User: The target is a BolA family protein from Methylotenera.

Target sequence: MLSAQQLETYITQNLACDYIKVLGDDGTHFEAVIVSPEFVGKTMIKQHQLVYAALGDRMRAEIHALSMRTLTPEAWLKLQGGN

Starting antibody Fv, numbered sequentially along each chain: VH: EVQLQQSGPELVQPGASVKISCKTSGYTLTGDIMHWVKQSHGKSLEWIGGILRHNGKTSYKQSFKDKATLTVDKSSSTAYMELNSLTSEDSAVYYCATNNLEYWGQGTLVTVSA VL: DILLTQSPAILSVSPGERVSFSCRASQSVGKYLHWFQQRINGSPRLLIEYAKSLKSGIPSRFSGSGSGTDFTLTINSVESEDIADYYCQQTNSEPITFGSGTKLEIK

The two are predicted to dock like this:
């Protein structure tokens, strides 16, 4: 069974992250908050594609659902205080 | 081991400015936000603002936009907060923190004598 | 701004007792609620992220529960080192805010 911590490890090995947190109680349905400078200039769809690419084929096959909030560092900063 | 080391306590007169430093060691996420937090009278915590360490961009809580100025010096891994036009209401402990508020400095006491 | 109300302001318990800290948000914060410990003369220490995720190095006697507007931090068997102030904090809505705090005393 996949753990949330395993997913964090796989993602960070292949995607530069300023912040990451993965939550998943059942080992197959996960939620993530991922902050990466590699998301700059990319659409949400492209950002999500980068996360899936970082997971690799084996991990993608084991995940039934991954809901993710992808943020650039600047968007993450703005979310703290609104400006 | 991640450590955030802040500059020492400040005793200042009303109207003065202070600049607090926060030096990071042992932390590998160089683009991460440095947050600054105020704690008055041993009371709750109030977020002041944050700065992206890789490019110096800032975000401030509205009430602190005219009070605080955040800067970084990437070469020394040091972040700064300057507080201007100090009044007794600015007397507090000020913290720096990073990694989504996981790592905290030891705090800097600022006392503004009336 | 989201107001986080912690009650009671002071909890006084004997060593070994179970204690619970309450945090109520003025509107839903989902699971974006975090808990901090602050000992006298110390900096805040992150205990729990996202309502129930225990940080590495935090003793297993600490746990968190809740979602939406009502959240609880629990210490299953209080130890003397747990004397501290406890704060909740939300990151659902800007600006991020902290609760009013609950002081834990040991009888």
């Amino acid at each position: 069974m996949l753990s949330a911590q395993q997913l964090e490890t796989y993602i960070t090995q292949n995607l530069a992250c300023d912040y990451i947190k993965v939550l998943g109680d059942d080992g197959t349905h996960f939620e993530a908050v991922i902050v990466s400078p590699e998301f700059v200039g990319k659409t949400m769809i492209k950002q999500h594609q980068l996360v899936y690419a970082a997971l690799g084929d084996r991990m993608r096959a084991e995940i039934h659902a991954l809901s993710m909030r992808t943020l650039t560092p600047e968007a993450w900063l703005k979310l703290q205080g609104g400006n | 081991e991640v450590q955030l080391q802040q500059s020492g306590p400040e005793l200042v007169q009303p109207g003065a400015s202070v600049k607090i430093s926060c030096k990071t060691s042992g932390y590998t996420l160089t683009g991460d936000i440095m947050h600054w937090v105020k704690q008055s009278h041993g009371k709750s915590l109030e977020w002041i603002g944050g700065i992206l360490r890789h490019n110096g961009k800032t975000s401030y809580k509205q009430s602190f936009k005219d009070k605080a100025t955040l800067t970084v010096d990437k070469s020394s891994s040091t972040a700064y907060m300057e507080l201007n036009s100090l009044t007794s209401e600015d007397s507090a402990v000020y913290y720096c923190a990073t990694n989504n508020l996981e790592y905290w400095g030891q705090g800097t006491l600022v006392t503004v004598s009336a | 701004d989201i107001l986080l109300t912690q009650s009671p302001a002071i909890l006084s318990v004997s060593p070994g007792e179970r204690v619970s800290f309450s945090c109520r948000a003025s509107q839903s914060v989902g699971k974006y609620l975090h808990w901090f410990q602050q000992r006298i003369n110390g900096s805040p220490r992150l205990l729990i992220e996202y309502a129930k995720s225990l940080k590495s190095g935090i003793p297993s006697r600490f746990s968190g529960s809740g979602s939406g507007t009502d959240f609880t931090l629990t210490i299953n068997s209080v130890e003397s080192e747990d004397i501290a102030d406890y704060y909740c904090q939300q990151t659902n809505s800007e600006p991020i805010t902290f609760g009013s705090g609950t002081k834990l005393e040991i009888k």

Advisor: Every structure and outcome here comes from computational prediction, with nothing measured in an assay.

User: With H: and L: marking the antibody's chains and target residues unprefixed, does H:L52F plus L:I96Q raise binding?

Advisor: It doesn't; predicted binding falls. H:L52, in CDR-H2, rests against P73, E74 and L77. The larger phenylalanine loses E74, and its neighbours H:N55 and H:K57 also give up contacts there. In CDR-L3, L:Q96 keeps the backbone hydrogen bond to Q80 and trades packing for another hydrogen bond. The loosening around E74 may be the cost, but neither swap is isolated.

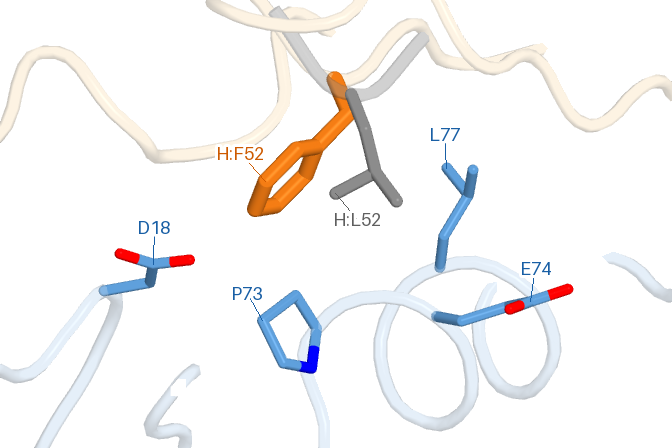
H:L52F near target D18, P73, E74 and L77, with the old side chain gray, the new one orange and target residues blue. Each close-up shows one of several predicted models, with close polar atoms joined by dashes; some don't hold up in repeat predictions, and the text doesn't count them.

User: Does H:D32N with L:I96N hurt binding?

Advisor: No, it is predicted to help, and this mutant becomes the current lead. H:D32, in CDR-H1, only grazes D18, whereas asparagine packs and hydrogen-bonds there, plausibly because two negative charges no longer meet. L:N96 moves its backbone hydrogen bond from Q80 to L79 and lies against both. Either swap could supply the gain.

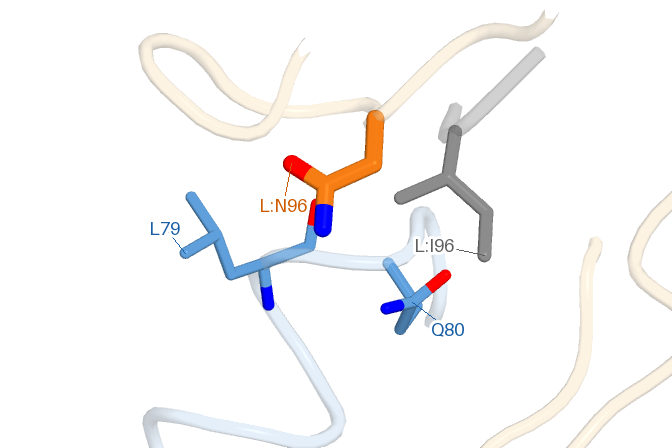
L:I96N beside target L79 and Q80.

User: Will the target be bound less tightly after H:L29Y?

Advisor: No, about equally tightly in the model, so the lead stays. H:L29, in CDR-H1, only brushes C17, and tyrosine finds no lasting contact. H:S59 and H:Q62 lose hydrogen bonds to the target's terminal N83, at little apparent cost.

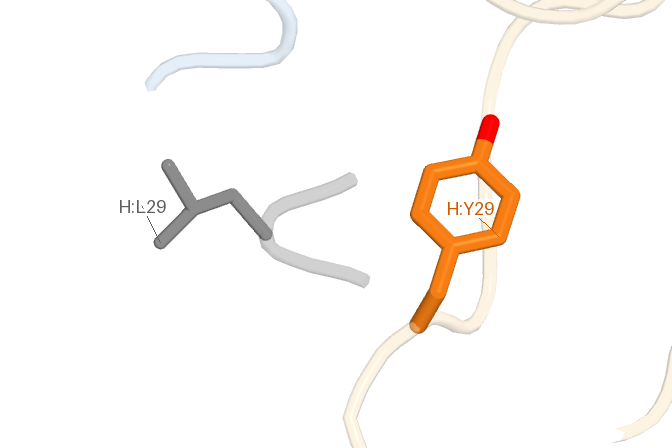
H:L29Y, with the old binder overlaid on the new pose and no target residue close enough to draw.

User: Is binding preserved, improved or reduced following H:I33T and H:L52K?

Advisor: Greatly reduced, by prediction, and the complex has no reliable arrangement. In the lead, H:I33 of CDR-H1 touches D18, W76 and L77, while H:L52 covers P73, E74 and L77. A smaller polar residue and a charged one probably suit this largely hydrophobic helix surface poorly.

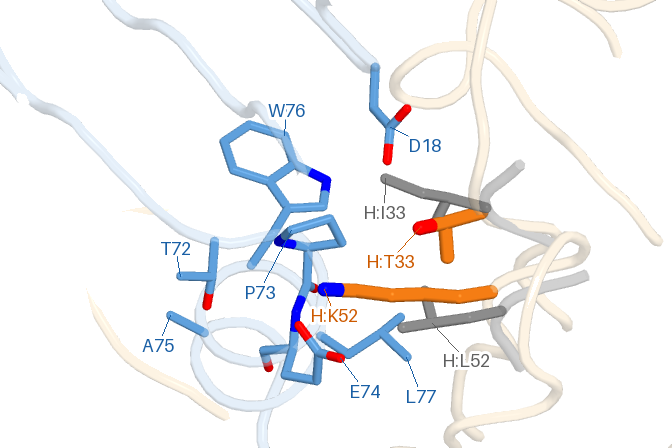
H:I33T and H:L52K overlaid on the earlier pose, near target D18, P73, E74, W76 and L77.

User: Does the mutant with L:Y32H and L:N96T hold onto the target as well as the current lead?

Advisor: No, it is predicted to hold on less well. L:Y32, in CDR-L1, hydrogen-bonds to E31 and leans on R69, while the shorter histidine scarcely reaches V33 and R69. L:T96 shifts its backbone bond back to Q80 and stops packing against L79. Lost reach at either site could explain the decline.

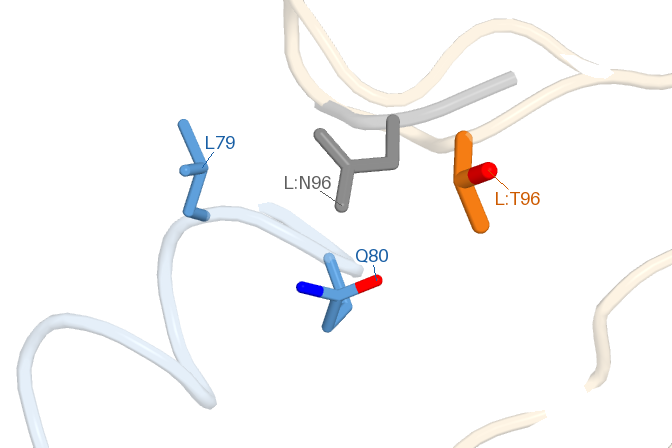
L:N96T beside target L79 and Q80.

User: If we introduce H:H35E, H:I51E, L:Y32H and L:T91A, should we expect improvement?

Advisor: No, expect a steep decline. Glutamate gives up the packing of H:H35 against Q80, and H:E51 stays marginal to L77, like the isoleucine before it. L:H32 again loses E31, L:A91 drops the CDR-L3 backbone bond to R69, and H:N32 lets go of D18. The new acids may also be costly to bury, though the blame cannot be divided.

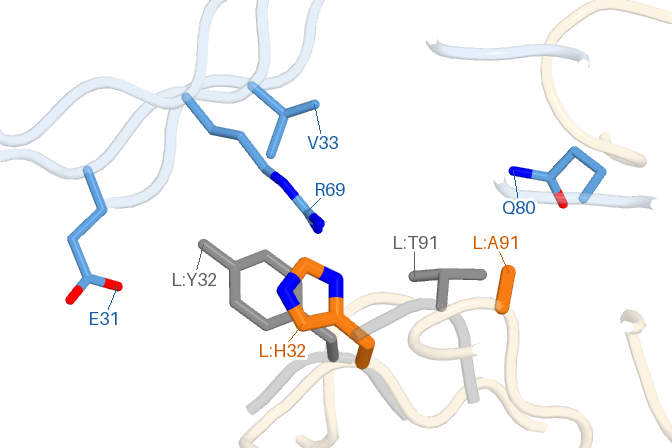
L:Y32H and L:T91A near target E31, V33, R69 and Q80.

User: Do H:I33K, H:H35F, H:N100I and L:Y50W together raise binding?

Advisor: They don't; predicted binding drops sharply, with no trustworthy pose. In the lead, H:N100 of CDR-H3 sits against Y19 and W76, and L:Y50 of CDR-L2 hydrogen-bonds to Y19 while covering K21, L23 and V33. Larger rings might crowd these strand residues or Q80, and H:K33 would bring charge to W76 and L77.

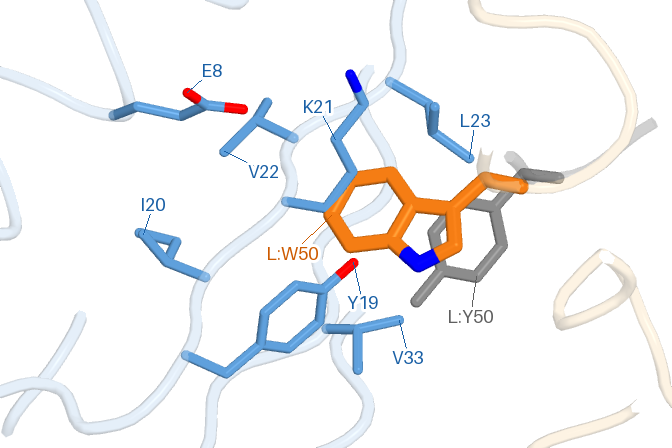
L:Y50W overlaid on the earlier pose, near target Y19, K21, L23 and V33.

User: Does combining H:L29W, H:N32Q, H:I33R and H:L52S hurt binding?

Advisor: Yes, it hurts predicted binding badly, and the placement is too uncertain to read contacts from. Arginine and serine replace the hydrophobic pair covering L77, which is my main suspicion. Glutamine might also overshoot the bond H:N32 makes to D18, and tryptophan adds bulk at a peripheral position.

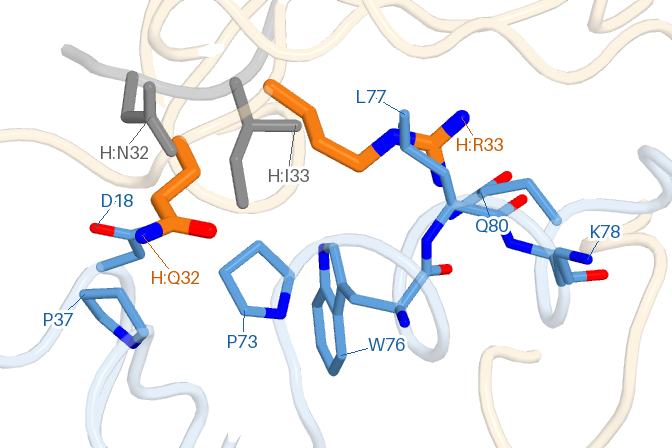
H:I33R and H:N32Q overlaid on the earlier pose, near target D18, P73, W76, L77 and Q80.

User: Will the target be bound less tightly after L:Y50L?

Advisor: No, the prediction is about level, and the lead is unchanged. Leucine loses the hydrogen bond to Y19 and the contact with V33, but still covers K21 and L23, while L:Y32 picks up V33. This suggests that nonpolar coverage matters more here than the tyrosine hydroxyl.

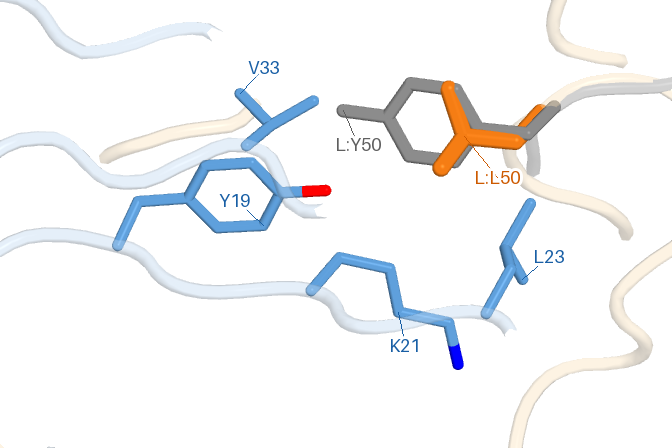
L:Y50L near target Y19, K21, L23 and V33.

User: Is binding preserved, improved or reduced with H:I33L?

Advisor: Improved, according to the model, and H:L33 joins the current lead. Leucine keeps W76 and L77 and exchanges D18 for Q80. Nearby, H:N99 trades a backbone hydrogen bond to W76 for packing against it. Leucine is as large as isoleucine but branches farther from the backbone, so a better fit to the helix is the likely reason.

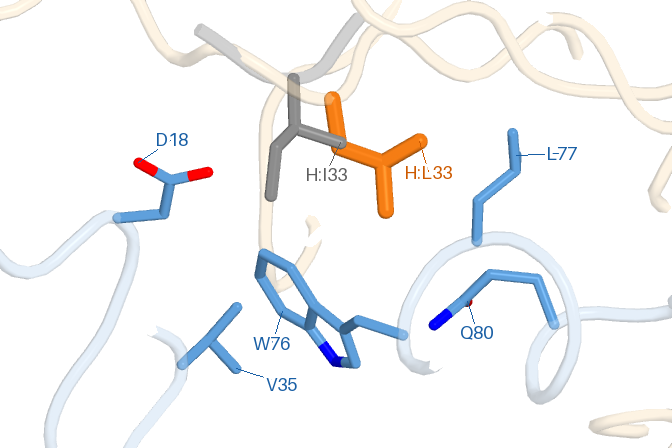
H:I33L among target D18, V35, W76, L77 and Q80.

User: Does the H:L29S and H:K57N mutant hold on as well as that lead?

Advisor: Yes, just as well in the prediction, which leaves the lead in place. Neither leucine nor serine at H:29 engages the target. In CDR-H2, H:N57 keeps the lysine's packing against E74 and adds a hydrogen bond, as does H:N55. Such exposed bonds may gain little over bonds to water.

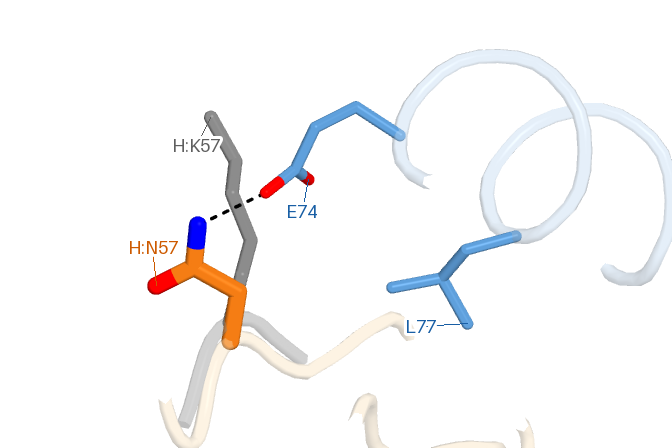
H:K57N beside target E74 and L77.

User: Should we expect improvement from H:N32G, L:K31S, L:Y50I and L:S93R?

Advisor: No, expect a decline. Glycine removes the side chain that bonds to D18, and serine ends the salt bridge from L:K31, in CDR-L1, to E31. L:I50 keeps only K21 and L23, as the tolerated leucine does, and L:R93 skims L79 just as serine did. That points tentatively to the lost bonds with the target's acids.

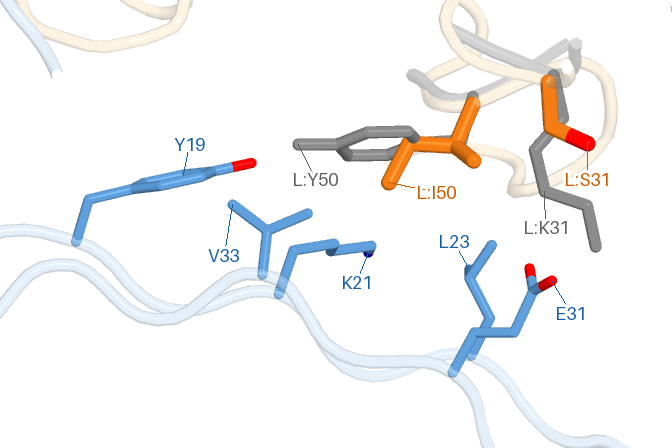
L:Y50I and L:K31S near target Y19, K21, L23, E31 and V33.

User: Does the set H:L52I, H:N99K, L:K31V and L:S53V raise binding?

Advisor: It doesn't; it lowers predicted binding greatly. H:I52 keeps leucine's partners, but lysine in CDR-H3 loses the hold H:N99 has on W76 and the D18 backbone. The valines cannot reproduce the salt bridge from L:K31 to E31 or the hydrogen bond from L:S53 to K21. These polar losses seem the likeliest cause, though H:L33 also slips off Q80.

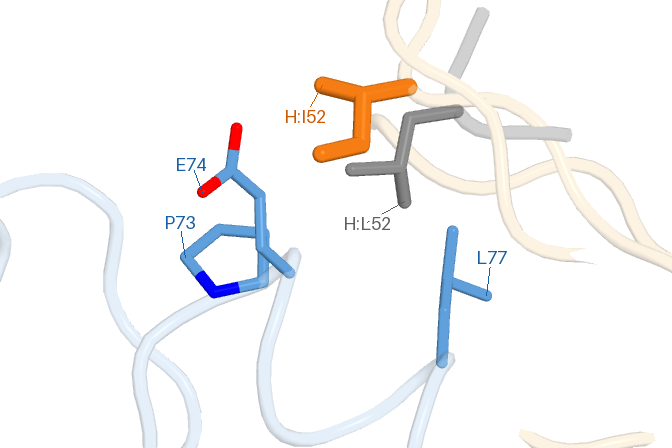
H:L52I against target P73, E74 and L77.

User: Do H:L33Y, H:S59E, H:N100V and L:Y50W hurt binding?

Advisor: Yes, severely in the model, which settles on no dependable pose. Tyrosine may be too large for the space H:L33 fills, and glutamate puts charge where H:S59 meets L77. Valine and tryptophan replace residues touching Y19. L:Y50W appears in an earlier collapse too, but never alone, so its role is uncertain.

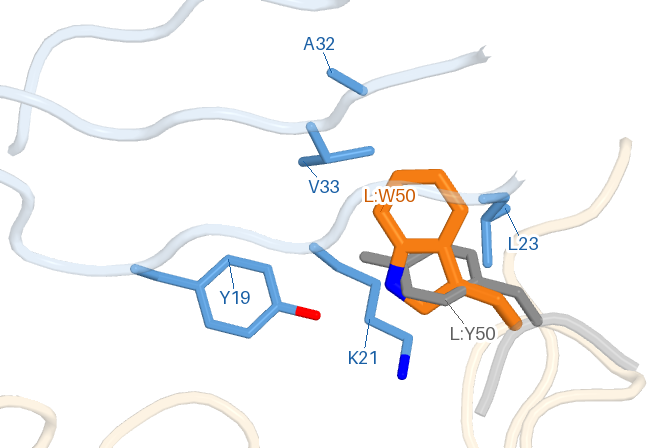
L:Y50W overlaid on the earlier pose, near target Y19, K21, L23, A32 and V33.

User: Will the target be bound less tightly after H:N100M and L:N96A?

Advisor: Yes, far less tightly by prediction. Methionine keeps Y19 and adds W76. Alanine makes backbone bonds to L79 and Q80, but lacks the side-chain bond that L:N96 forms with Q80 in the current lead, and H:L33 loses Q80 too. Weaker anchoring of Q80 may contribute, but the contacts hardly explain so large a drop.

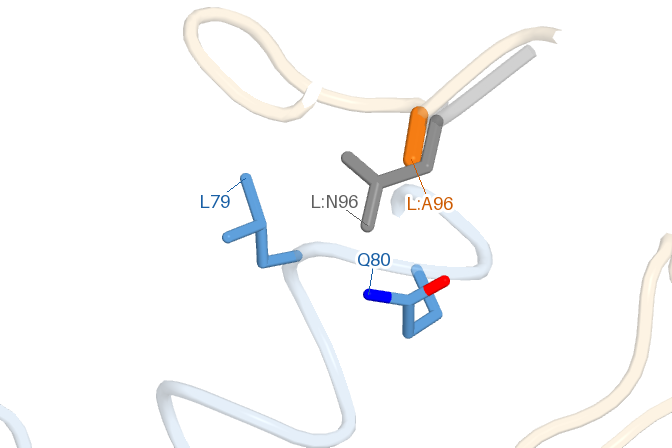
L:N96A beside target L79 and Q80.

User: Is binding preserved, improved or reduced following H:L52F, L:Y32T, L:Y50L and L:S93R?

Advisor: Predicted binding is much reduced, and no convincing complex emerges. L:Y50L alone is tolerated on an earlier lead, but there L:Y32 takes over V33. Threonine probably cannot do that, nor maintain the packing on R69. Phenylalanine may again disturb the E74 region, while L:S93 has only a glancing contact with L79 to lose.

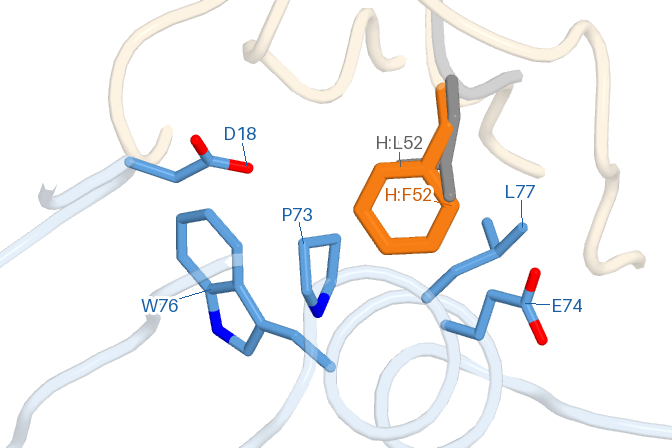
H:L52F overlaid on the earlier pose, near target D18, P73, E74, W76 and L77.

User: With H:K57N alone, does the antibody hold on as well as before?

Advisor: Yes, predicted binding is about the same, and the lead stands. Asparagine replaces the lysine's packing against E74 with a hydrogen bond, and H:N55 again bonds to E74. A positive charge appears unnecessary here.

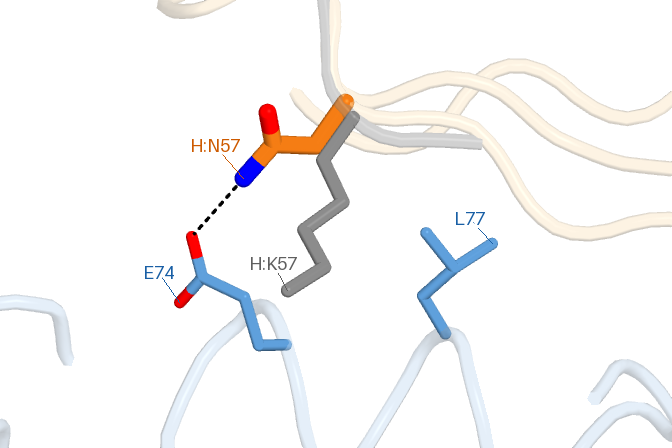
H:K57N near target E74 and L77.

User: If we introduce H:L29S, H:K57N, L:T91G and L:E94A, should we expect improvement?

Advisor: Yes, improvement is expected, and all four swaps enter the lead. H:S29 makes no lasting contact and H:N57 bonds to E74. That pair is neutral by itself, which points to CDR-L3. There, L:G91 redirects a backbone bond from R69 to Q80, while L:N92 takes up R69. L:A94 gives up a salt bridge to K78 but bonds backbone to backbone with L79 and packs against G81. Smaller residues may let the loop settle closer, though these two swaps are not separated.

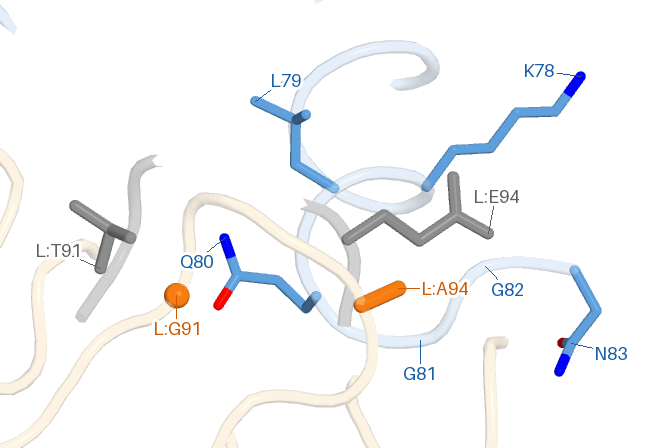
L:E94A and L:T91G along target K78, L79, Q80, G81, G82 and N83.

User: Which design is best overall, and what does this target want?

Advisor: That last mutant is best, with a confidently modelled interface and far better predicted binding than the start. It carries H:L29S, H:D32N, H:I33L, H:K57N, L:T91G, L:E94A and L:I96N.

Final sequence: VH: EVQLQQSGPELVQPGASVKISCKTSGYTSTGNLMHWVKQSHGKSLEWIGGILRHNGNTSYKQSFKDKATLTVDKSSSTAYMELNSLTSEDSAVYYCATNNLEYWGQGTLVTVSA VL: DILLTQSPAILSVSPGERVSFSCRASQSVGKYLHWFQQRINGSPRLLIEYAKSLKSGIPSRFSGSGSGTDFTLTINSVESEDIADYYCQQGNSAPNTFGSGTKLEIK

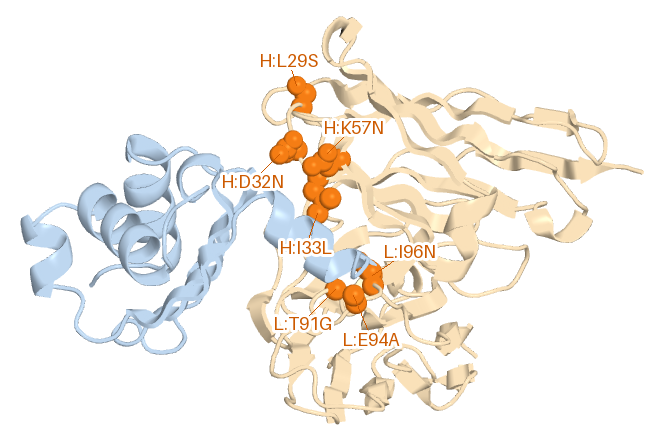
The whole final complex, with the target pale blue, the binder pale orange and side chains that differ from the start as orange spheres.

The predictions favor medium-sized hydrophobic residues against the target's helix from P73 to Q80, with leucine at H:33 and H:52. Around L79 to G81, they favor H:H35, H:W47 and a CDR-L3 that bonds through its backbone, with small residues at L:91 and L:94 and asparagine at L:96.

Along the target's strands, they favor asparagines at H:32, H:99 and H:100 facing D18 and Y19, lysine at L:31 for E31, and L:E49 and L:S53 for K21. Tyrosine or leucine at L:50 can cover K21 and L23. H:29 tolerates varied side chains, and H:57 takes lysine or asparagine.

The changes to avoid, mostly inferred from combined swaps, are charge or extra bulk at H:33 and H:52, an acid facing D18, shortening L:Y32, and stripping the polar partners of D18, K21, E31 and Q80.